# Designing a minibinder for an Ssb-like OB fold protein

The target is single-stranded DNA binding protein Ssb-like OB fold domain-containing protein.

Target sequence: MTIEDAKNQRSDITLQGTIEEKGEPRTVNTKYGETQVCDSYLKDETGRIKLTLWGEDIEKVKNGDTVSIQGAYTTTFRNEVQLNVPKKNGKLEVISN

Starting binder: SEEEEAEEEEELEGLDEIEAMDFLQLIFMREFERLEASESDRLFNRVIGFLERLMERVGARGLDLAAEAALEHIERVQSRRQELNQ

In silico complex, binder last:
Amino acid sequence: MTIEDAKNQRSDITLQGTIEEKGEPRTVNTKYGETQVCDSYLKDETGRIKLTLWGEDIEKVKNGDTVSIQGAYTTTFRNEVQLNVPKKNGKLEVISN
Amino acid sequence: SEEEEAEEEEELEGLDEIEAMDFLQLIFMREFERLEASESDRLFNRVIGFLERLMERVGARGLDLAAEAALEHIERVQSRRQELNQ
């Protein structure tokens, strides 16, 4: 599956890409506790998509890493589709440096 | 309004996960646009509380992807609030 395909799918997204433009982590306080979130982009030959990183995934990756993503879902904000990896059923792994 | 929020909370209970995620997205976009127009601390508190109740409802039903999406919505509201306070 490519990034272009992923932009048209809401959940169960599996793809690979390269991390770029990783931003600064932010702390969010909710009723479920304190967590961190960080914005980045994932790129492949079809385009790029905003990738939101949560919790421990933030420290796993750096710009230039190639990652494999499983079980992701998309959201849309201000006409931009974003990719998210859920904690329970999702997986993000670095497959090359 | 409180009445509109209560109706939307009940409507959410009848939706499957994809429908719930779509519904949550529409609510979020409406509320975020309202926050940009007003930027009142009281409005921020009300919107966050409402989004948290929606997140709790879908979470209680085991709709984990919908709950994670709602958490992202809450994060965006809090991030906007922090920008205005600095």

Plausible as they may be, all structures and binding effects here are computed predictions, not measurements.

## 1. F28W, E68K, E75D

In the starting binder, our first reference, Phe28 on helix 2 rests against target Phe77. On helix 4, Glu68 touches target Pro86 and makes a backbone hydrogen bond to target Tyr73, while Glu75 lies against target Val28 and Trp54.

The variant scores below the reference. It cannot be placed reliably on the target, so no contacts reveal which swap is responsible.

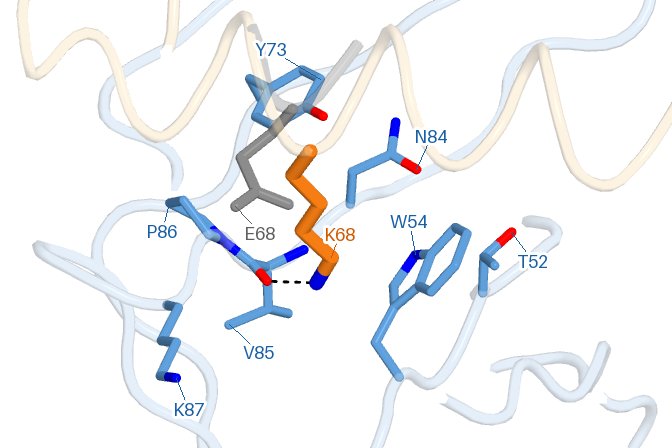
E68K near target Trp54, Tyr73 and Pro86, with the old side chain gray, the new one orange and target residues blue. Only one of the repeated predictions is pictured each time, with dashes for its possible hydrogen bonds; the discussion ignores those that don't recur across predictions.

## 2. D22E, E56K, L65F

Binder Asp22 and Glu56 form salt bridges with target Arg10 and Lys31, respectively, and Leu65 sits against target Tyr73 and Pro86.

Together the swaps are predicted to weaken binding, and the binding geometry is uncertain. Placing a lysine opposite target Lys31 could cause repulsion, but that swap is not tested alone.

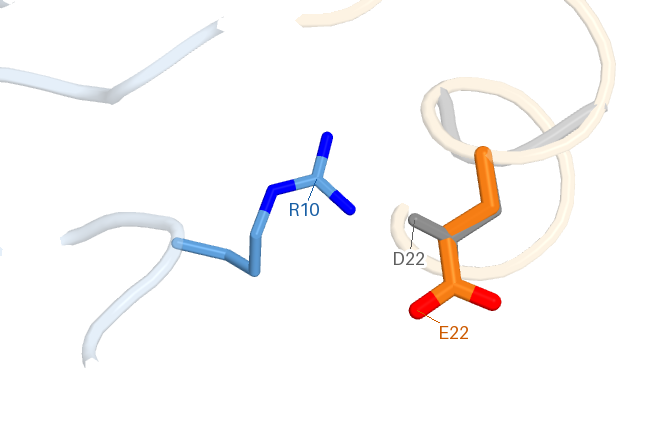
D22E beside target Arg10, with the variant overlaid on the reference pose.

## 3. E68M

Binder Glu68, the neighbor of target Tyr73 and Pro86, now changes alone.

The variant comes out ahead in the prediction and becomes the reference. Met68 lies against target Trp54 and Tyr73, whose aromatic rings probably suit its flexible, nonpolar side chain. On helix 3, binder Glu52 and Met55 also gain contact with target Thr30.

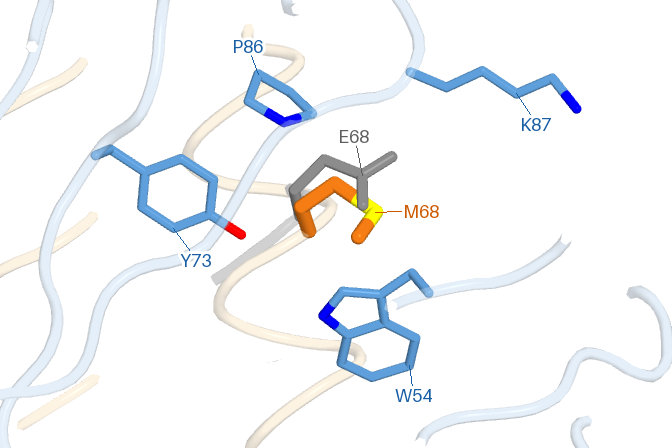
E68M among target Trp54, Tyr73, Pro86 and Lys87.

## 4. I18V, M29F, R76V

Binder Ile18 grazes target Arg10 and Ser11, and Met29 touches target Phe77. Binder Arg76 meets the same ring and hydrogen-bonds to target Gln82, although it lies near the positive charge of target Lys50.

This combination scores far below the reference and yields no dependable pose. Valine is short and has no side-chain hydrogen-bond donor, which may matter at position 76, though the other swaps could contribute.

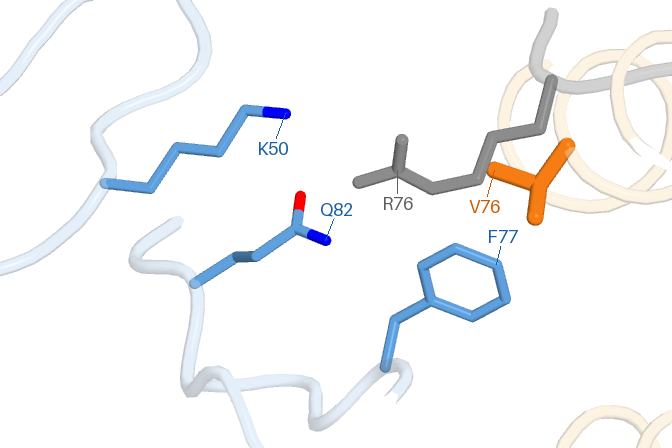
R76V with target Lys50, Phe77 and Gln82.

## 5. E75H, R76M, Q78M

All three swaps lie on helix 4. Glu75 pairs with target Arg26 and touches target Val28 and Val37, Arg76 meets target Phe77 and Gln82, and Gln78 hydrogen-bonds to the backbone of target Asn29.

The set is computed to be strongly unfavorable. Losing several polar interactions at once is a possible cause, but there is no trustworthy structure to check.

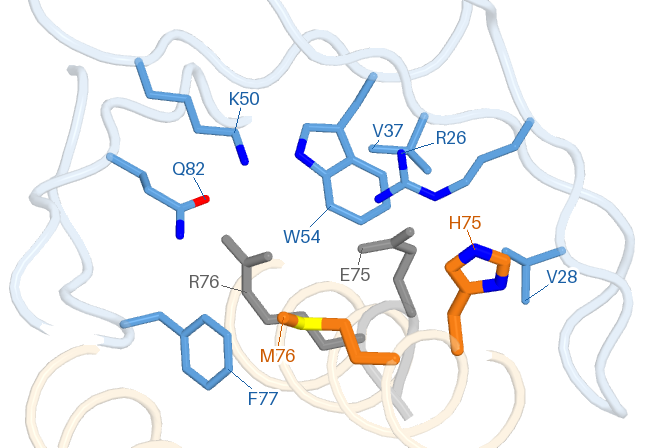
E75H and R76M near target Arg26, Val28, Phe77 and Gln82.

## 6. D22E

Binder Asp22, the salt-bridge partner of target Arg10, keeps its charge and grows by one methylene group.

This small swap is predicted to be very harmful. The binder's placement becomes unclear, so contacts offer no explanation. Apparently charge alone is not enough here, and side-chain length matters too.

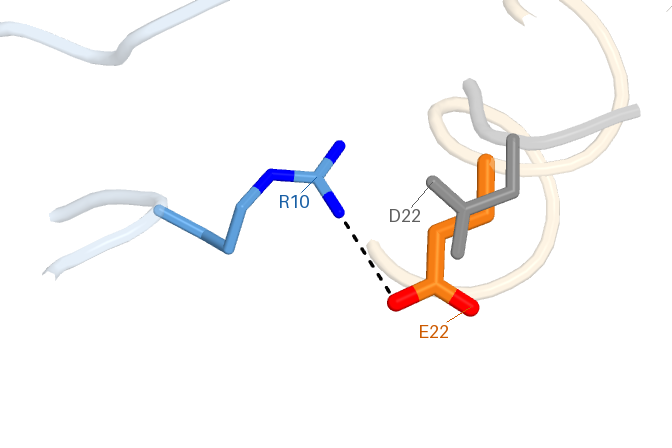
D22E next to target Arg10.

## 7. M68D, E75Y, S79E

Along helix 4, Met68 touches target Trp54 and Tyr73. Glu75 lies on target Val28 and Val37 and pairs with target Arg26, which binder Ser79 only brushes.

The variant scores far above the reference, and all three swaps carry forward. Asp68 stays against target Tyr73, makes a backbone hydrogen bond to it, and bonds to the backbone of target Lys87. Tyr75 covers the valines and hydrogen-bonds to target Asp39. Glu79 takes over the bridge to target Arg26, despite the nearby negative charge of that aspartate. The unchanged binder Arg76 gains a salt bridge with target Asp39.

The gain may reflect a division of labor: position 79 supplies the charge, freeing position 75 for a ring with a polar tip.

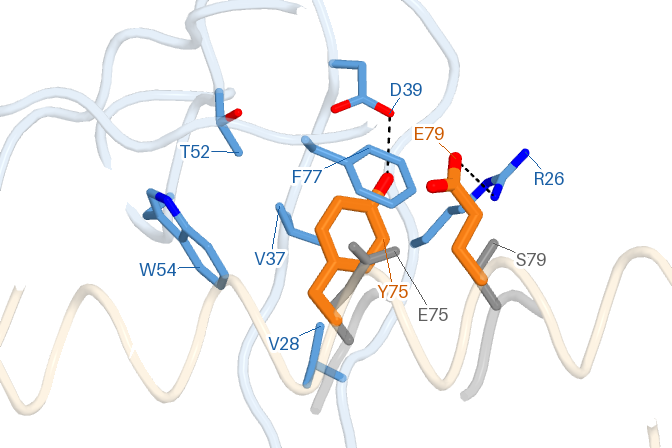
E75Y and S79E with target Arg26, Val28, Val37 and Asp39.

## 8. N45E

Binder Asn45, on helix 3, has no lasting contact with the target.

The variant scores about level with the reference and is not adopted. Glu45 finds no steady partner either, which is probably why the added charge makes little difference.

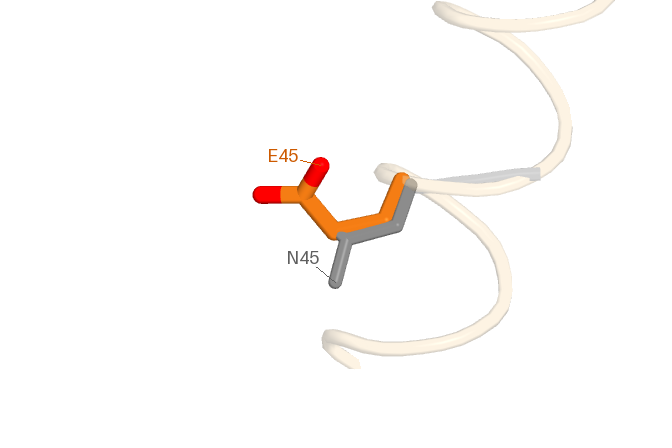
N45E, with no target residue near enough to draw.

## 9. E33A, E72N, R80F

Binder Glu33 makes no steady target contact. Glu72 touches target Trp54 and hydrogen-bonds to target Thr75 and Gln82, while Arg80 sits near the like charge of target Arg78.

These swaps are predicted to strengthen binding, giving a new reference. Asn72 hydrogen-bonds to target Thr75 and Asn84, Phe80 just reaches target Arg78, and Ala33 remains without a partner. Binder Ala69 and His73 gain packing against target Tyr73 and Thr75, respectively. Relief of repulsion at 80 and a compact, neutral amide at 72 could both help, but their shares are unknown.

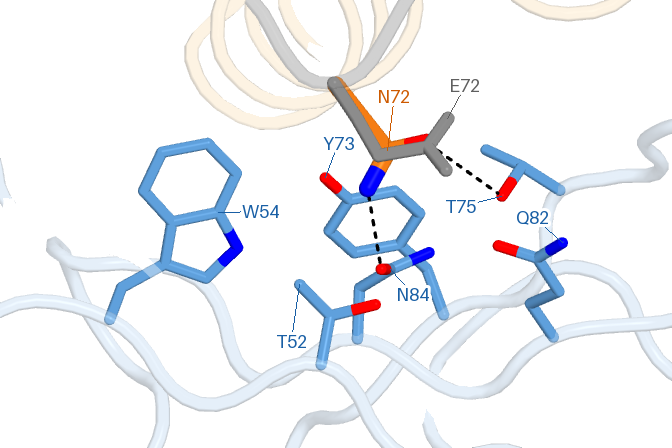
E72N near target Trp54, Thr75, Gln82 and Asn84.

## 10. F32P, D68E, N72H

Binder Phe32 leans on target Phe77 and Arg78. Asp68 meets target Tyr73, Pro86 and the Lys87 backbone, and Asn72 bonds to target Thr75 and Asn84.

In the prediction, this variant falls far behind. The local contacts do not readily explain it, since Pro32 and Glu68 keep their neighbors and His72 adds some. Proline may distort helix 2, which would fit the lost salt bridge between binder Glu36 and target Arg78.

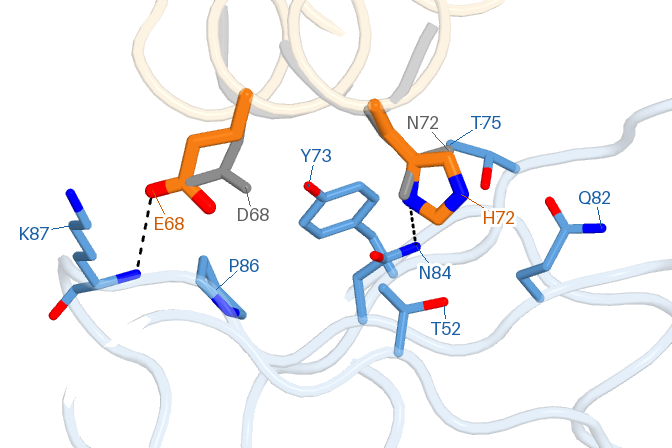
N72H and D68E with target Tyr73, Thr75, Asn84 and Lys87.

## 11. I18Q, D68W, L71W

Binder Ile18 lightly touches target Arg10 and Ser11, Asp68 bonds to target Tyr73 and Lys87, and Leu71 rests on target Trp54.

The result is computed to be highly unfavorable. Gln18 gains a hydrogen bond to target Ser11 and Trp71 adds contact with target Thr30, but Trp68 retains only packing against target Tyr73. The added bulk probably cannot compensate for the hydrogen bonds lost at 68, though the effects are mixed together.

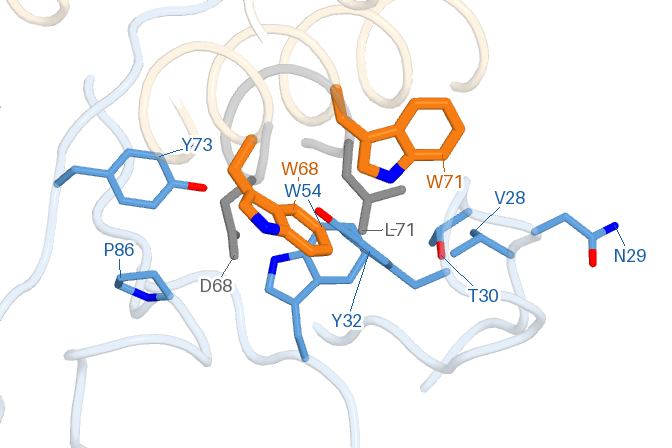
D68W and L71W near target Thr30, Trp54, Tyr73 and Pro86.

## 12. Y75R

Binder Tyr75 spreads over target Val28, Val37 and Trp54 and hydrogen-bonds to target Asp39.

Arginine here is predicted to weaken binding greatly. It keeps the valine contacts, forms a salt bridge with target Asp39 and bonds to target Thr52, but no longer touches target Trp54. Contacts along helix 2 also rearrange. This largely nonpolar patch seems to gain more from tyrosine's ring than from a new charge pair.

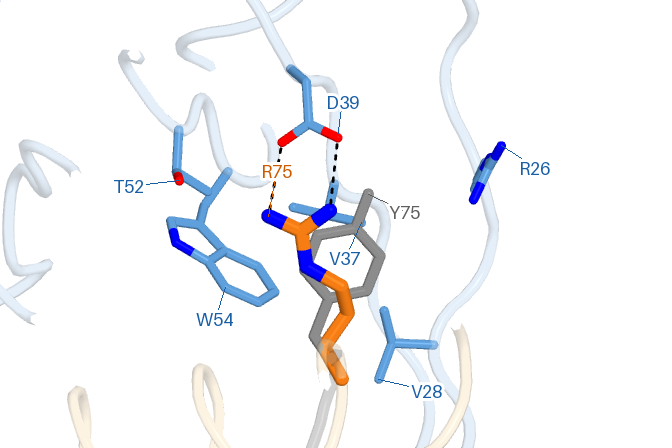
Y75R among target Val28, Val37, Asp39, Thr52 and Trp54.

## 13. D64W, L71Q, R76Q

Binder Asp64 forms a salt bridge with target Lys88, and Leu71 touches target Trp54. Arg76 engages target Asp39, Phe77 and Gln82.

The variant scores far below the reference. The binder shifts: Trp64 touches target Lys88 without a charge pair, Gln71 loses steady contact, and Gln76 only skims target Phe77. Lost salt bridges and lost nonpolar packing may both contribute.

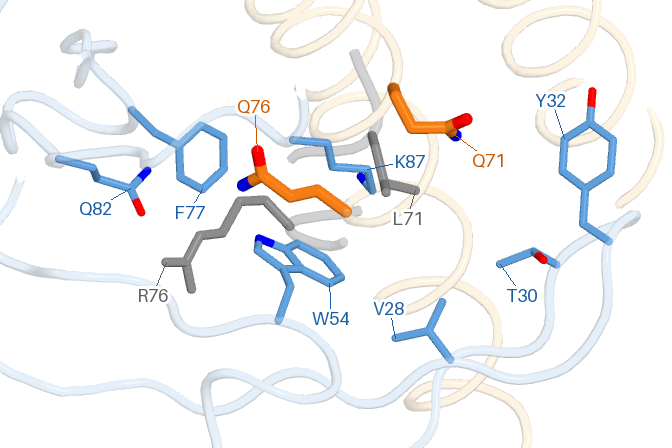
R76Q and L71Q with target Trp54, Phe77 and Gln82.

## 14. I18M, Q25E, R76L

Binder Ile18 sits at the fringe of target Arg10 and Ser11. Gln25 lies against target Thr76 and bonds to its backbone, while Arg76 spans target Asp39, Phe77 and Gln82.

The trio is predicted to be very harmful. Met18 remains peripheral, and Glu25 keeps the hydrogen bond but loses the packing. Leu76 holds only target Phe77, suggesting that nonpolar contact replaces just part of what arginine does.

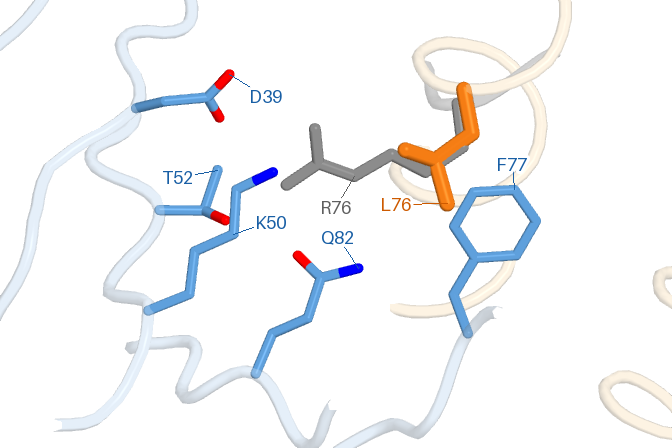
R76L near target Asp39, Phe77 and Gln82.

## 15. Q25M, R76K, E79M

Binder Gln25 bonds to the backbone of target Thr76, while Arg76 and Glu79 pair with target Asp39 and Arg26, respectively.

This variant comes out behind in the prediction. In a shifted pose, Met25 touches target Phe77 and Met79 touches target Val28 and Val37. Lys76 bonds to target Thr52 and Gln82 but, though still positive, makes no bridge to target Asp39. The new packing apparently does not repay the lost polar interactions.

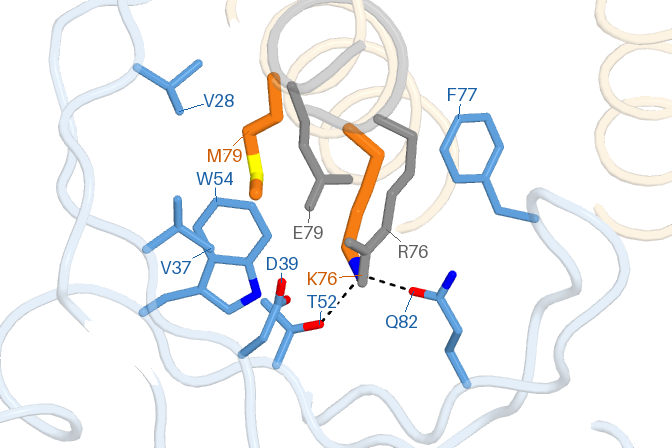
R76K and E79M with target Val28, Val37, Asp39, Thr52 and Gln82.

## 16. D22V, E52T, Y75F

Binder Asp22 pairs with target Arg10, Glu52 lies along target Thr30 and Lys31, and Tyr75 hydrogen-bonds to target Asp39.

Predicted binding is much weaker. Val22 and Thr52 hardly reach target Arg10 and Lys31, and Phe75 keeps the valines but loses target Asp39 and Trp54. The tyrosine hydroxyl may be valuable, but its removal cannot be separated from the other losses.

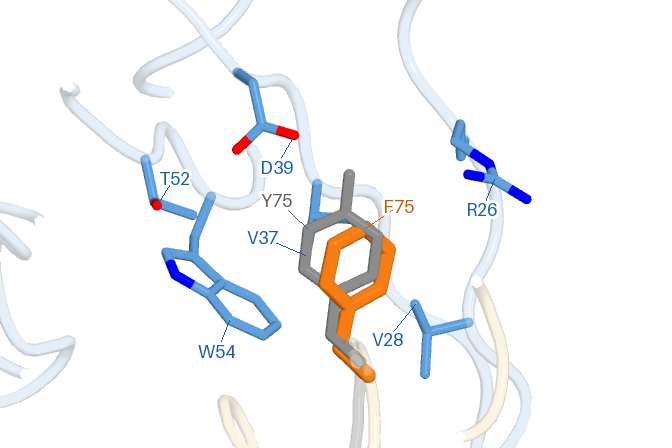
Y75F among target Val28, Val37, Asp39 and Trp54.

## 17. D68M

Binder Asp68 touches target Tyr73 and Pro86 and bonds to the backbone of target Lys87. This swap restores the methionine of variant 3.

It is computed to be strongly unfavorable, and no reliable pose emerges. Methionine outscores glutamate in the starting binder yet loses to aspartate here. The shorter acid may fit the target backbone especially well, and the intervening swaps may also have changed what this position needs.

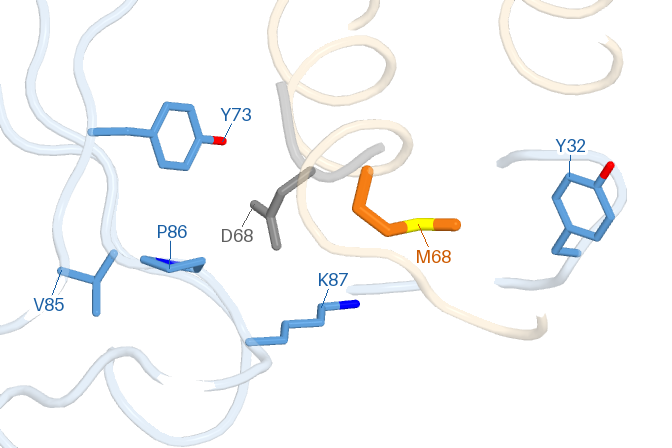
D68M overlaid on the reference pose, near target Tyr73, Pro86 and Lys87.

## 18. Q25N

Binder Gln25, which touches target Thr76 and bonds to its backbone, keeps its amide but loses one methylene group.

The shorter version scores far below the reference. Asn25 makes only glancing contact and loses the hydrogen bond, most likely for lack of reach.

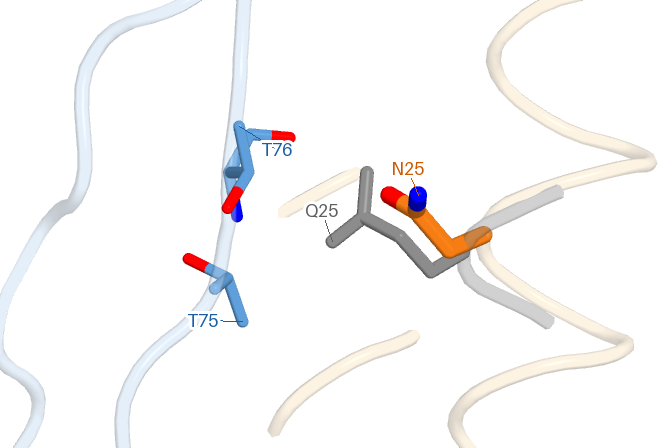
Q25N beside target Thr75 and Thr76.

## 19. R76W

Binder Arg76 pairs with target Asp39, rests on target Phe77 and hydrogen-bonds to target Gln82. Tryptophan removes its charge from the vicinity of target Lys50.

The swap is predicted to be very harmful. Trp76 lies against target Phe77 and Gln82 without the salt bridge or hydrogen bond. This single swap suggests that arginine's polar interactions outweigh any repulsion, consistent with the lower standing of every other variant that replaces it.

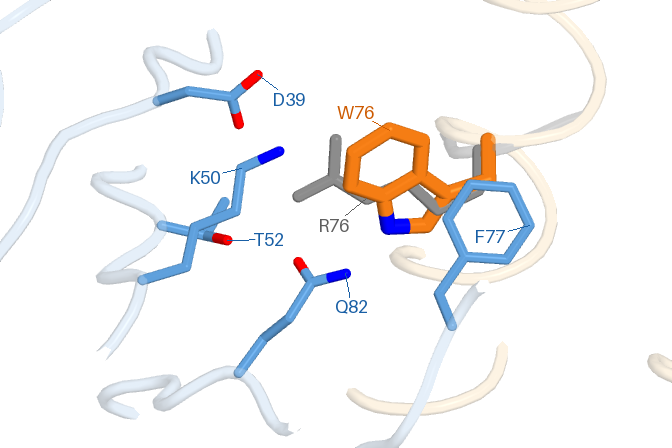
R76W with target Asp39, Lys50, Phe77 and Gln82.

## The final design and what the target wants

The best design overall is variant 9, which scores far above the start and has a confidently predicted interface. It carries E33A, E68D, E72N, E75Y, S79E and R80F.

Final sequence: SEEEEAEEEEELEGLDEIEAMDFLQLIFMREFARLEASESDRLFNRVIGFLERLMERVGARGLDLAADAALNHIYRVQEFRQELNQ

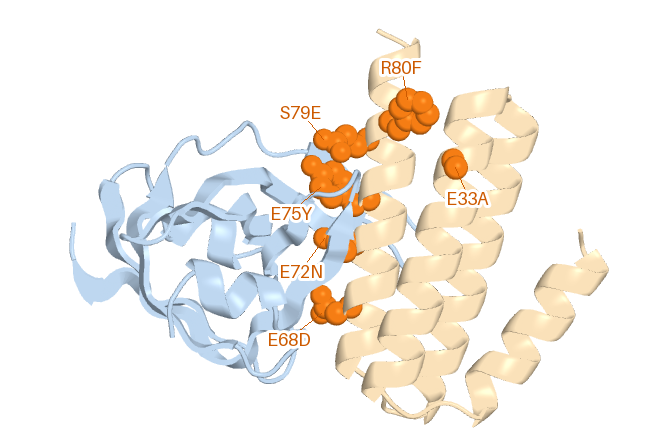
The final complex, with the target pale blue, the binder pale orange and side chains that differ from the start as orange spheres.

The predictions favor a helix 4 whose side chains combine packing with well-placed polar groups. Single swaps support Asp68 against target Tyr73 and the Lys87 backbone, Tyr75 across target Val28, Val37, Trp54 and Asp39, and Arg76 between target Asp39, Phe77 and Gln82. Grouped swaps give less direct support to a small amide at 72, an acid at 79 facing target Arg26, an uncharged residue at 80, and Leu71 on target Trp54.

On helix 2, the predictions favor particular lengths: aspartate at 22 for target Arg10 and glutamine at 25 for the backbone of target Thr76. In the model, binder Phe28 and Phe32 cover target Phe77, and acids at 36, 56 and 64 meet target Arg78, Lys31 and Lys88, though none of these is tested alone.

The predictions argue against replacing binder Asp68, Tyr75 or Arg76, and against even conservative changes in length at 22 and 25. More tentatively, they disfavor proline within helix 2 and trading established salt bridges for nonpolar bulk.